Client: The target is a bacterial glycine cleavage system H protein: MKFTEEHEWLREEDGEMVVGITIHAAEQLGDVVFVELPEEGTVVSKDDEVVVIESVKAASDILAPVDGEITEVNSALADNPSLVNEDPQGDAWFFKMKISDPSQLDEFMDEAGYQKFIG

The starting binder is a nanobody: EVQLVESGGGVVQPGGSLRLSCAASGFTISNYTLYWYRQAAGIERELIARIDERGKTYYVDSVKGRFTISRDNSENTMYLQMNSLRAEDTGLYYCAAIDRGIRRWLREFYWGQGTLVTVSS

Predicted starting complex, target first:
């Protein structure tokens, strides 16, 4: 599992990348009330804004961690945004994507590195 | 000074209508996502309507079909048209704004002071 400085986690599943936010990010946001997911098939570049997340007190975005194409979204999050707080690194995955250049993953942290990054 | 000022609240009978306004000063709303939140006594604020910078709208189920959020960027003002009002719509209505033109991991809302809506016979 890889982690970004934008508080995203990345795991590989069946040749695709699954993307979500960390427990730390979900705690910073507080109670999530709104999620807007991308359309499946959207072509993205690294750092494009892909998902809108809003809580009772704050807003954030999930950025595309790498170049690629969105293949699947977790529509349960739009229907039940509080799942983001309940299981951020499990059931509350946001989208899956195919990646154009796997070498873009080389800059990301492992879990130990991420824990050191957040302090 | 950045300010959001709500107006248009009041007392209305069930089934009635009311139009709220949210006037912004100290910034222009064109690149902002705008919101109406409502707070009933003893309950946390709840999102009720959202309109993004492109004009795309979202409503929670309890107000869908009865309330209409709109924005007028030339007047720097957002509106909430509330129809078919019910007793459970009573509460303090806040407008809020988020700057979508600034990229930060965590962005805080700008809030108004609220306008009171009372639905009672």
């Amino acid at each position: 599992m890889k982690f970004t400085e934008e508080h995203e986690w990345l795991r590989e599943e069946d040749g695709e990348m699954v993307v979500g936010i960390t427990i730390h990010a979900a705690e910073q946001l507080g109670d999530v009330v709104f999620v807007e997911l991308p359309e499946e098939g959207t072509v993205v570049s690294k750092d494009d804004e892909v998902v809108v997340i809003e809580s009772v007190k704050a807003a954030s975005d999930i950025l595309a961690p790498v170049d690629g194409e969105i293949t699947e979204v977790n529509s349960a999050l739009a229907d039940n945004p509080s799942l983001v707080n309940e299981d951020p690194q499990g059931d509350a995955w946001f989208f899956k994507m195919k990646i154009s250049d796997p070498s873009q993953l080389d800059e990301f942290m492992d879990e130990a590195g991420y824990q050191k990054f957040i302090g | 000074e950045v300010q959001l000022v709500e107006s248009g609240g009041g007392v209305v009978q069930p089934g009635g209508s009311l139009r709220l306004s949210c006037a912004a000063s100290g910034f222009t709303i064109s690149n902002y996502t705008l919101y109406w939140y409502r707070q009933a006594a003893g309950i946390e604020r709840e999102l009720i309507a959202r309109i993004d910078e492109r004009g795309k709208t979202y409503y929670v189920d309890s107000v869908k079909g009865r309330f209409t959020i709109s924005r007028d960027n030339s007047e720097n003002t957002m509106y909430l048209q509330m129809n078919s009002l019910r007793a459970e719509d009573t509460g303090l209505y806040y407008c809020a704004a988020i700057d979508r033109g600034i990229r930060r991991w965590l962005r805080e809302f700008y809030w108004g002071q609220g306008t009171l809506v009372t639905v009672s016979s």

How does it sit on the target?

Consultant: Every structure and every effect on binding here is a computational prediction, not a measurement. Numbering runs sequentially along each chain, without an antibody scheme.

The binder's CDR3 loop lies along a target strand, where its Arg107 makes a backbone hydrogen bond with target Ala59 and a salt bridge with target Asp61. Binder Trp105, Leu106 and Phe109 rest on and around that strand. From CDR1 and CDR2, Tyr35 and Arg50 meet target Glu54, Lys56 pairs with target Glu36, and Tyr58 leans on target Phe34.

Client: The first change is I98N, in CDR3, where the isoleucine rests against target Ala59. Does it tend to improve or spoil binding?

Consultant: It is predicted to improve it greatly, and Asn98 is carried forward. The asparagine only grazes target Ala59, but binder Arg107 and Phe109 now pack against that alanine, and framework Tyr37 reaches target Val56. Removing some bulk may let the surrounding residues settle closer.

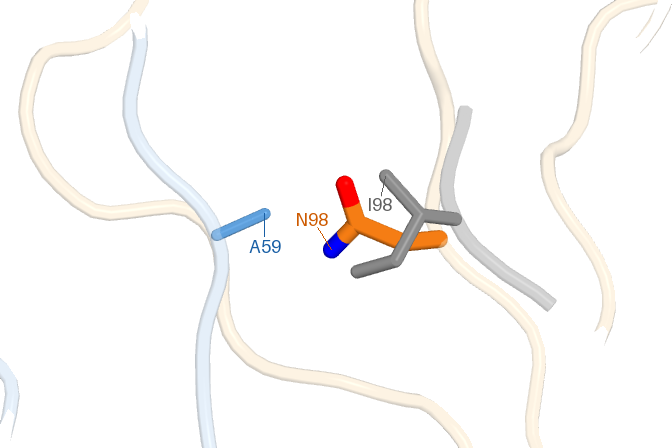
I98N beside target Ala59, with the old side chain in gray, the new one in orange and the target in blue. Here and below, any dashes link polar atoms that lie close in one sampled model; some don't hold up in repeat predictions, and the text doesn't count them.

Client: Next come E53D, R54K, N98I and L106V. In CDR2, Glu53 has no steady contact and Arg54 pairs with target Glu36. In CDR3, Asn98 grazes target Ala59 and Leu106 covers target Gln28, Leu29 and Ala58. Is the set enhancing, neutral or detrimental?

Consultant: Strongly detrimental to predicted affinity, against the best design so far. Neither Asp53 nor Lys54 holds on to the target, Ile98 meets target Ala58 and Ala59, and Val106 keeps only target Gln28. Undoing I98N probably contributes, but the changes cannot be separated here.

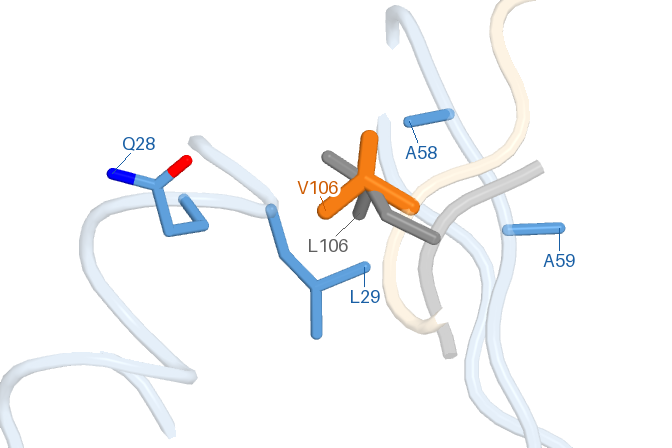
L106V with target Gln28, Leu29, Ala58 and Ala59.

Client: Predict the consequence of R54K, Y58F, R103L and R107K. Binder Arg54 pairs with target Glu36 and Tyr58 touches target Phe34. In CDR3, Arg103 reaches target Asp47, Glu49 and Leu63, while Arg107 holds target Ala59 and Asp61.

Consultant: Probably far weaker engagement. The prediction cannot place this variant reliably, so there are no new contacts to read. Replacing several arginines that face acidic residues may be too costly, even where lysine preserves the charge.

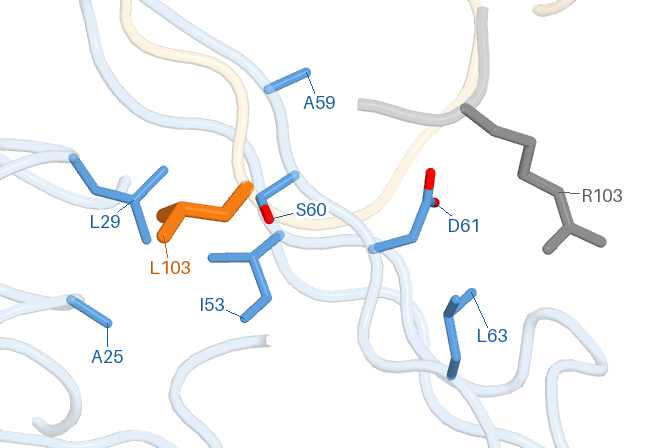
R103L, overlaid on the earlier design's pose, with target residues including Ile53, Asp61 and Leu63.

Client: Would Y35R, Y58E, W105H and E108Y be a step forward or backward? Binder Tyr35 hydrogen-bonds to target Glu54, Tyr58 meets target Phe34, Trp105 lies against target His7, Ala25 and Gln28, and Glu108 skims target Lys57 and Ala58.

Consultant: A long step backward in predicted binding, with no dependable arrangement of the complex. Aromatic surface shrinks and charges shift in several places at once, so no single change can take the blame.

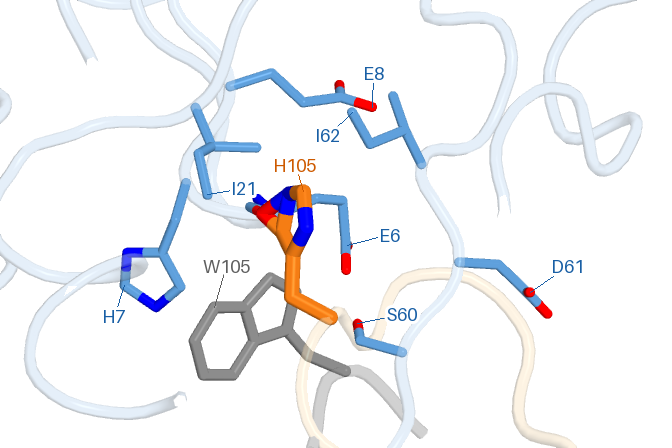
W105H with target residues including Glu6, His7, Ser60 and Asp61.

Client: Do R54K, W105V, R107K and F109M improve or spoil binding? Binder Arg54, Trp105 and Arg107 sit as described, and Phe109 covers target Lys57 through Ala59, with a backbone hydrogen bond to that lysine.

Consultant: They are predicted to spoil it badly, and the binder's position becomes uncertain. Trimming or reshaping so much of CDR3 plausibly disturbs its fit along the target strand.

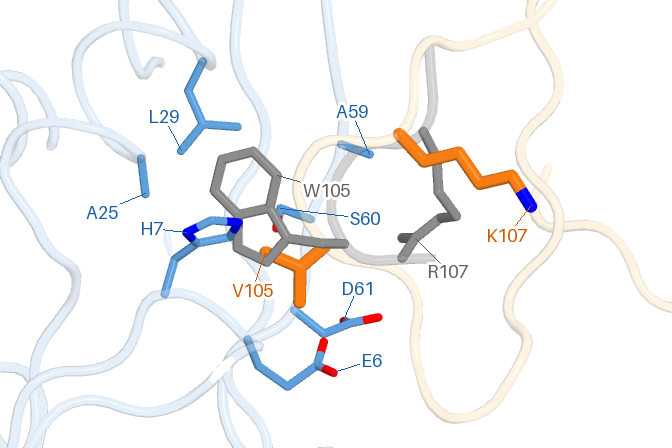
W105V and R107K with target residues including His7, Ala25, Ala59 and Asp61.

Client: Classify R54E, R103A, R107F and E108D. The binder's arginines pair with target Glu36, Glu49 and Asp61 respectively, while its Glu108 brushes target Lys57 and Ala58.

Consultant: Highly detrimental in the prediction, which finds no convincing way to seat the binder. Removing positive charges and adding a negative one would be expected to suit this acidic surface poorly.

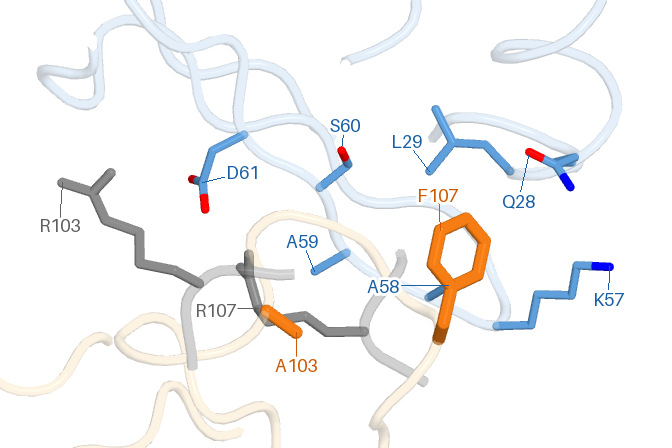
R107F and R103A, overlaid on the earlier design's pose, with target Gln28, Leu29 and Lys57 through Asp61.

Client: What do you predict for R103L alone? Binder Arg103 forms a salt bridge with target Glu49, hydrogen-bonds to the backbone of target Asp47 and touches target Leu63.

Consultant: Much weaker engagement is expected. Leucine still lies against target Glu49, but its side chain offers neither charge nor hydrogen bonds. That suggests the arginine's reach and polar tip matter here, and this change could account for much of the loss in the earlier set containing it.

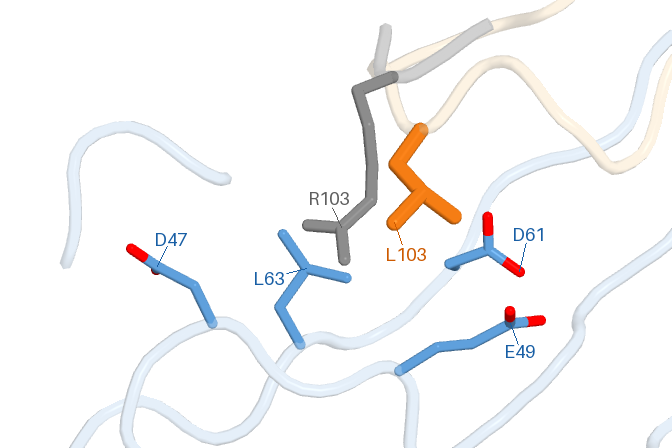
R103L with target Asp47, Glu49, Asp61 and Leu63.

Client: Are Y58A, L106G, R107H and F109K a step forward or backward? Binder Tyr58 meets target Phe34, Leu106 covers target Gln28, Leu29 and Ala58, and binder Arg107 and Phe109 line the target strand.

Consultant: Far backward for modelled binding, and no trustworthy complex emerges. The likely cost is the combined loss of nonpolar packing and of the arginine facing target Asp61.

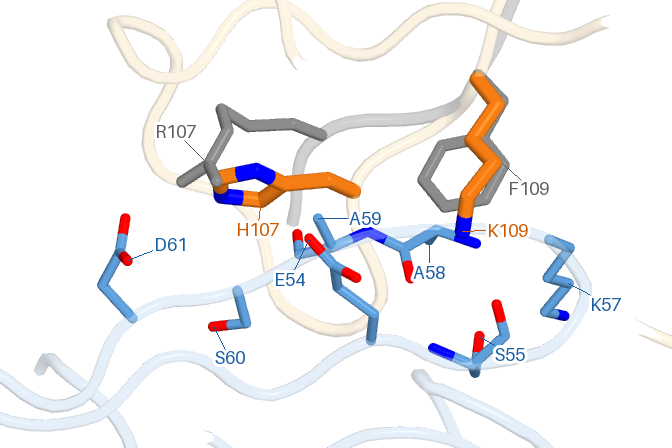
F109K and R107H, overlaid on the earlier design's pose, with target Glu54, Ser55 and Lys57 through Asp61.

Client: Does N98L tend to improve or spoil binding? The binder's asparagine has only glancing contact with target Ala59.

Consultant: It is predicted to spoil it severely. Leucine packs against target Ala59, but binder Arg107 stops doing so, Tyr37 leaves target Val56, and Arg54 loses target Glu36. Like isoleucine, it may be too bulky to let its neighbours close in.

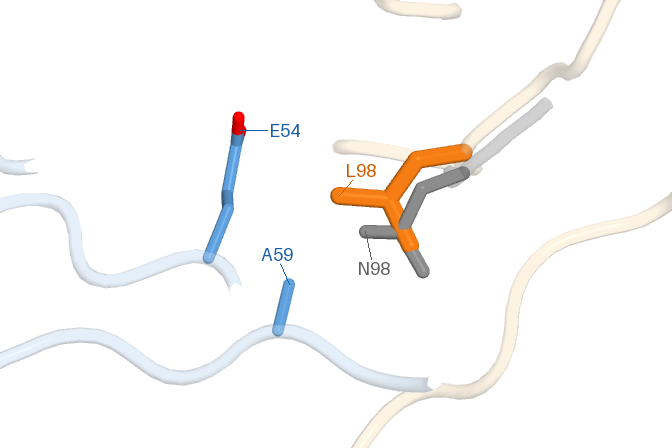
N98L with target Glu54 and Ala59.

Client: And N98V, replacing the same light touch on target Ala59: enhancing, neutral or detrimental?

Consultant: Neutral for predicted affinity, so Asn98 stays. Valine rests on target Ala59 without displacing other contacts. Since it is nonpolar yet does about as well as asparagine, modest size looks more important than polarity at this position.

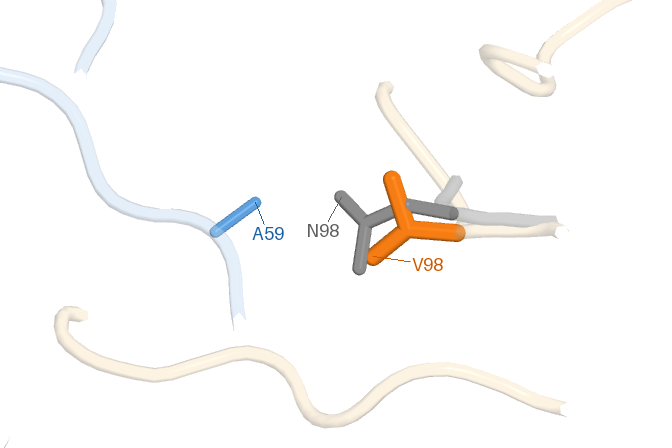
N98V beside target Ala59.

Client: Predict the consequence of Y58A alone, where the CDR2 tyrosine leans on target Phe34.

Consultant: Weaker engagement is predicted. Alanine still touches target Phe34, but a methyl group presumably covers it less well than an aromatic ring. Elsewhere, binder Arg100 loses its salt bridge to target Asp61.

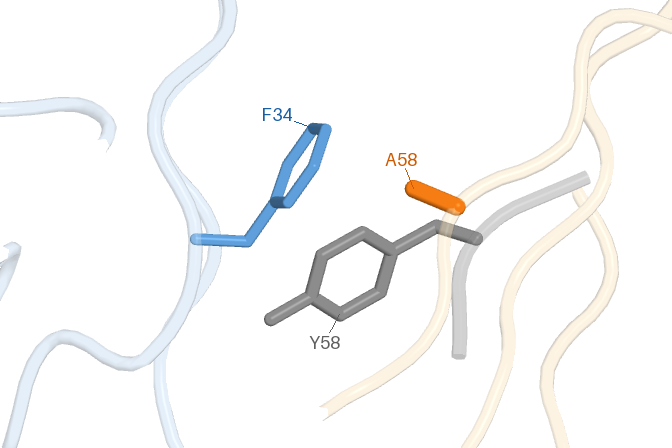
Y58A beside target Phe34.

Client: Which way would R50W move this binder? In CDR2, Arg50 lies against target Phe34 and forms a salt bridge with target Glu54.

Consultant: A long way backward in predicted binding, with no reliable placement on the target. Arginine can lie along a ring while pairing with a carboxylate. Tryptophan lacks the charge, and its rigid bulk may fit poorly too.

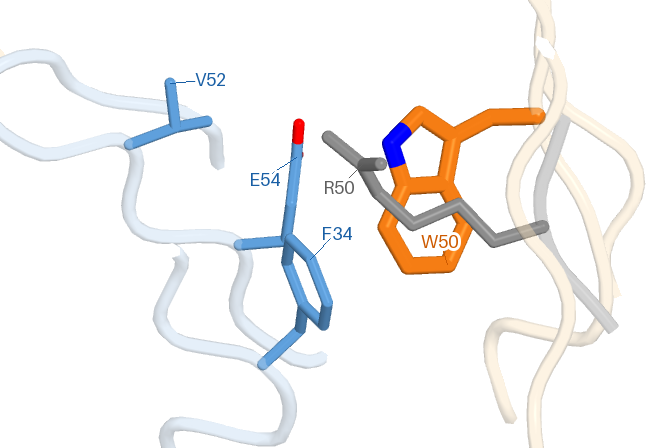
R50W with target Phe34, Val52 and Glu54.

Client: Does T33V improve or spoil things? This CDR1 threonine just brushes target Glu54.

Consultant: It seems to do neither in the prediction, and the binder keeps Thr33. Valine brushes target Glu54 in the same way, suggesting that the hydroxyl contributes little. Binder Arg54 loses its pairing with target Glu36 at no evident cost.

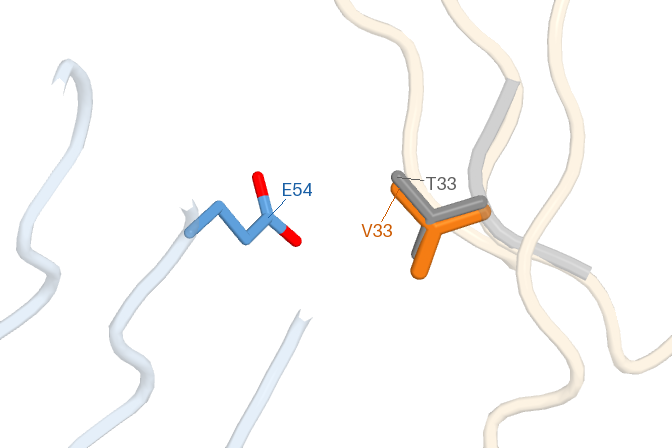
T33V beside target Glu54.

Client: Classify Y58E alone, again replacing the ring that meets target Phe34.

Consultant: Strongly detrimental to computed affinity. Glutamate still contacts target Phe34, but binder Arg50 no longer packs against target Glu54. The loss is larger than with alanine, perhaps because, besides removing the ring, it brings negative charge toward an already acidic patch.

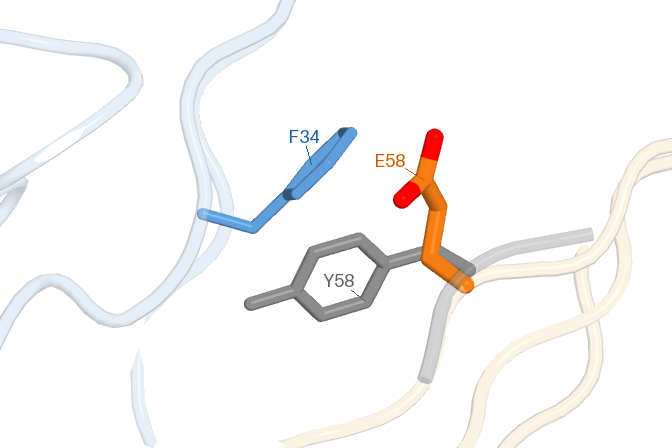
Y58E beside target Phe34.

Client: What do you predict for W105H alone? The binder's tryptophan covers target His7, Ala25 and Gln28, and its backbone hydrogen-bonds to target Ser60.

Consultant: Probably no change in modelled engagement, so Trp105 stays. Histidine only skims target Glu6, Ala59 and Ser60, while binder Arg100 loses its bridge to target Asp61 and Arg103 its hydrogen bond to target Asp47. However, binder Leu106 gains backbone hydrogen bonds with target Ala59 and Ser60, which may compensate. An extensive contact is not necessarily an indispensable one.

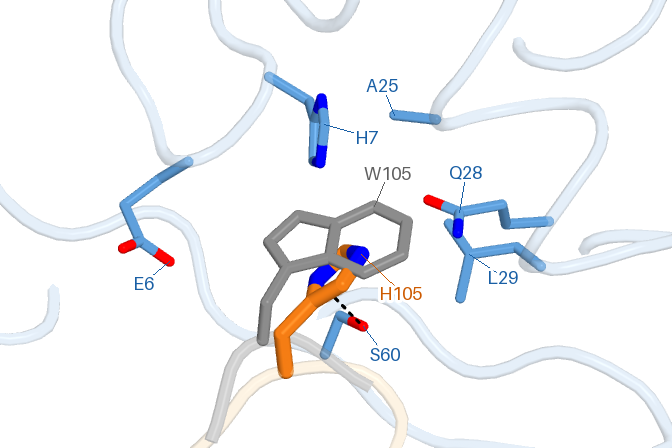
W105H with target Glu6, His7, Ala25, Gln28, Leu29 and Ser60.

Client: Would R50V be a step forward or backward? It replaces the binder's arginine against target Phe34 and Glu54.

Consultant: Backward, with predicted binding much worse and the binder's placement unresolved. A small and a large uncharged replacement now fare alike, which points to arginine's charge and reach toward target Glu54 as the missing features.

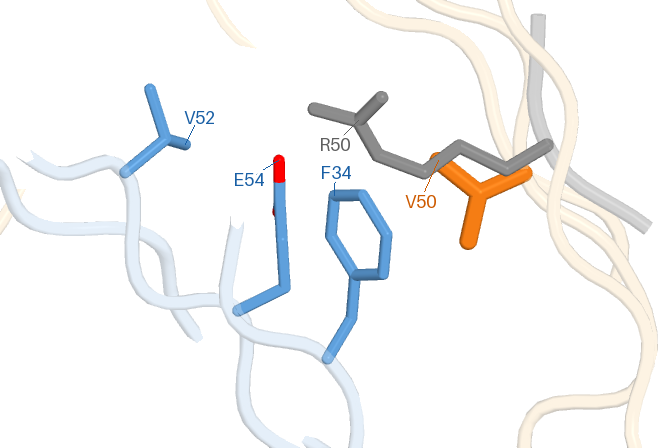
R50V with target Phe34, Val52 and Glu54.

Client: Does F109I tend to improve or spoil binding? Binder Phe109 covers target Lys57, Ala58 and Ala59, and bonds backbone to backbone with the lysine.

Consultant: It is predicted to improve it, and Ile109 joins Asn98 in the best design so far. Isoleucine keeps the packing against target Lys57 and Ala58, though the backbone bond goes, as does one from binder Tyr37 to target Ser55. Binder Asn98 now rests on target Ala59, and framework Trp111 on target Val56. Again, a smaller side chain may let its neighbours approach.

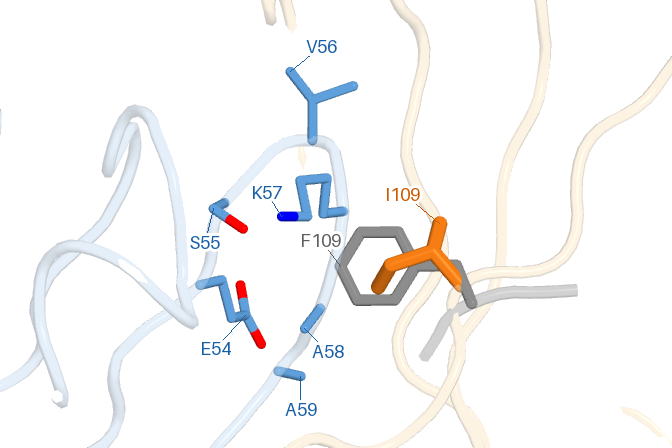
F109I with target Glu54 through Ala59.

Client: Classify N31T, T33V, R100K and R104E. Binder Asn31 in CDR1 and Arg104 in CDR3 have no lasting contact, Thr33 brushes target Glu54, and Arg100 bridges to target Glu49 and Asp61.

Consultant: Enhancing for predicted affinity, and the whole set is carried forward. Binder Lys100 keeps the salt bridges, Val33 keeps the light touch, and Thr31 and Glu104 find no steady partner. Elsewhere, binder Ile109 gains the backbone bond to target Lys57, and framework Glu44 no longer sits near the like charge of target Asp31. Binder Trp105 trades a hydrogen bond with target Gln28 for packing and leaves target Leu29. The changed residues' own contacts do not explain the gain, and none can be singled out.

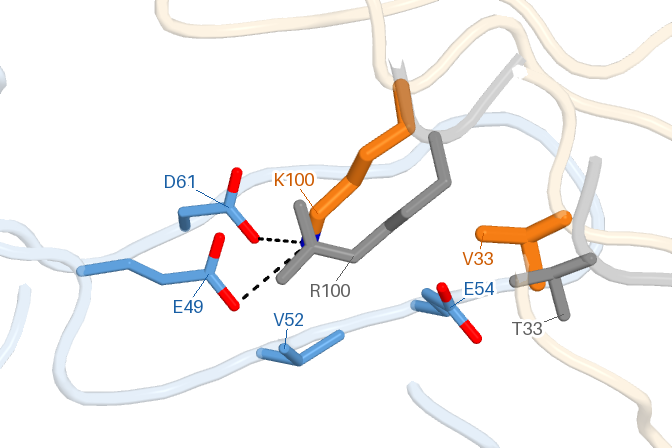
R100K and T33V with target Glu49, Val52, Glu54 and Asp61.

Client: Predict the consequence of K56G, Y58D, K100N and R107E. Binder Lys56 pairs with target Glu36, Tyr58 meets target Phe34, Lys100 bridges to target Glu49 and Asp61, and Arg107 holds target Ala59 and Asp61.

Consultant: Far weaker engagement is expected, and the prediction settles on no clear complex. The set removes positive partners for the target's acids and introduces negative charges, so repulsion may replace attraction.

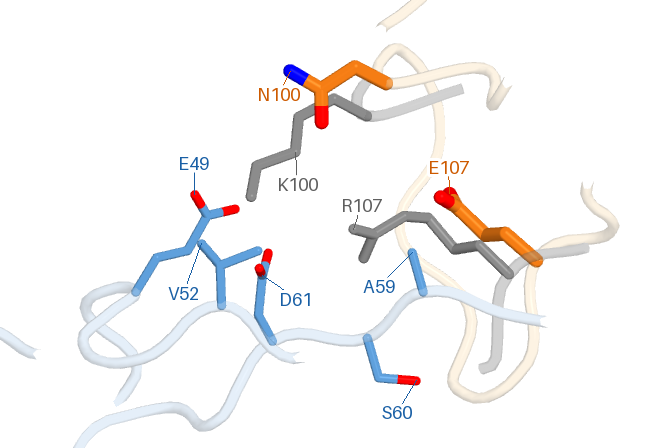
R107E and K100N with target Glu49, Val52, Ala59, Ser60 and Asp61.

Client: Which design is best overall?

Consultant: The one carrying N31T, T33V, I98N, R100K, R104E and F109I. Its interface is confidently modelled, and its predicted binding is far better than that of the starting design.

Its sequence is: EVQLVESGGGVVQPGGSLRLSCAASGFTISTYVLYWYRQAAGIERELIARIDERGKTYYVDSVKGRFTISRDNSENTMYLQMNSLRAEDTGLYYCAANDKGIREWLREIYWGQGTLVTVSS

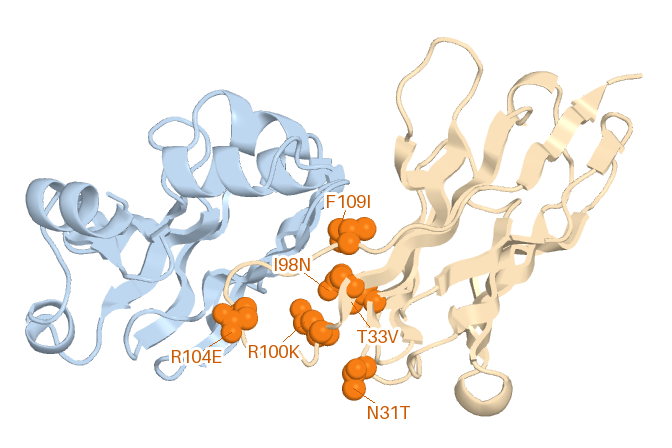
The whole final complex, with the target pale blue, the binder pale orange and the side chains that differ from the start as orange spheres.

Client: So what does this target want from a binder?

Consultant: The predictions favor positive side chains facing its acids. The clearest case is binder Arg50 against target Glu54. Binder Arg103 is also strongly preferred over leucine, although it is not among the final design's steady contacts. Binder Lys56 pairs with target Glu36, Lys100 with target Glu49 and Asp61, and Arg107 with target Asp61, but those positions change only in combinations, so their individual worth is less certain.

They also favor an aromatic ring, binder Tyr58, against target Phe34, and a CDR3 that fits closely along target Val56 to Asp61. On the binder, that means a compact asparagine or valine at 98 and isoleucine over phenylalanine at 109, while 105 accepts tryptophan or histidine. Binder Tyr35 and Leu106 keep their contacts, with framework Tyr37 and Trp111 meeting target Val56. The predictions argue against leucine or isoleucine at 98, uncharged replacements at 50, alanine or an acid at 58, and stripping several salt bridges or packing side chains at once.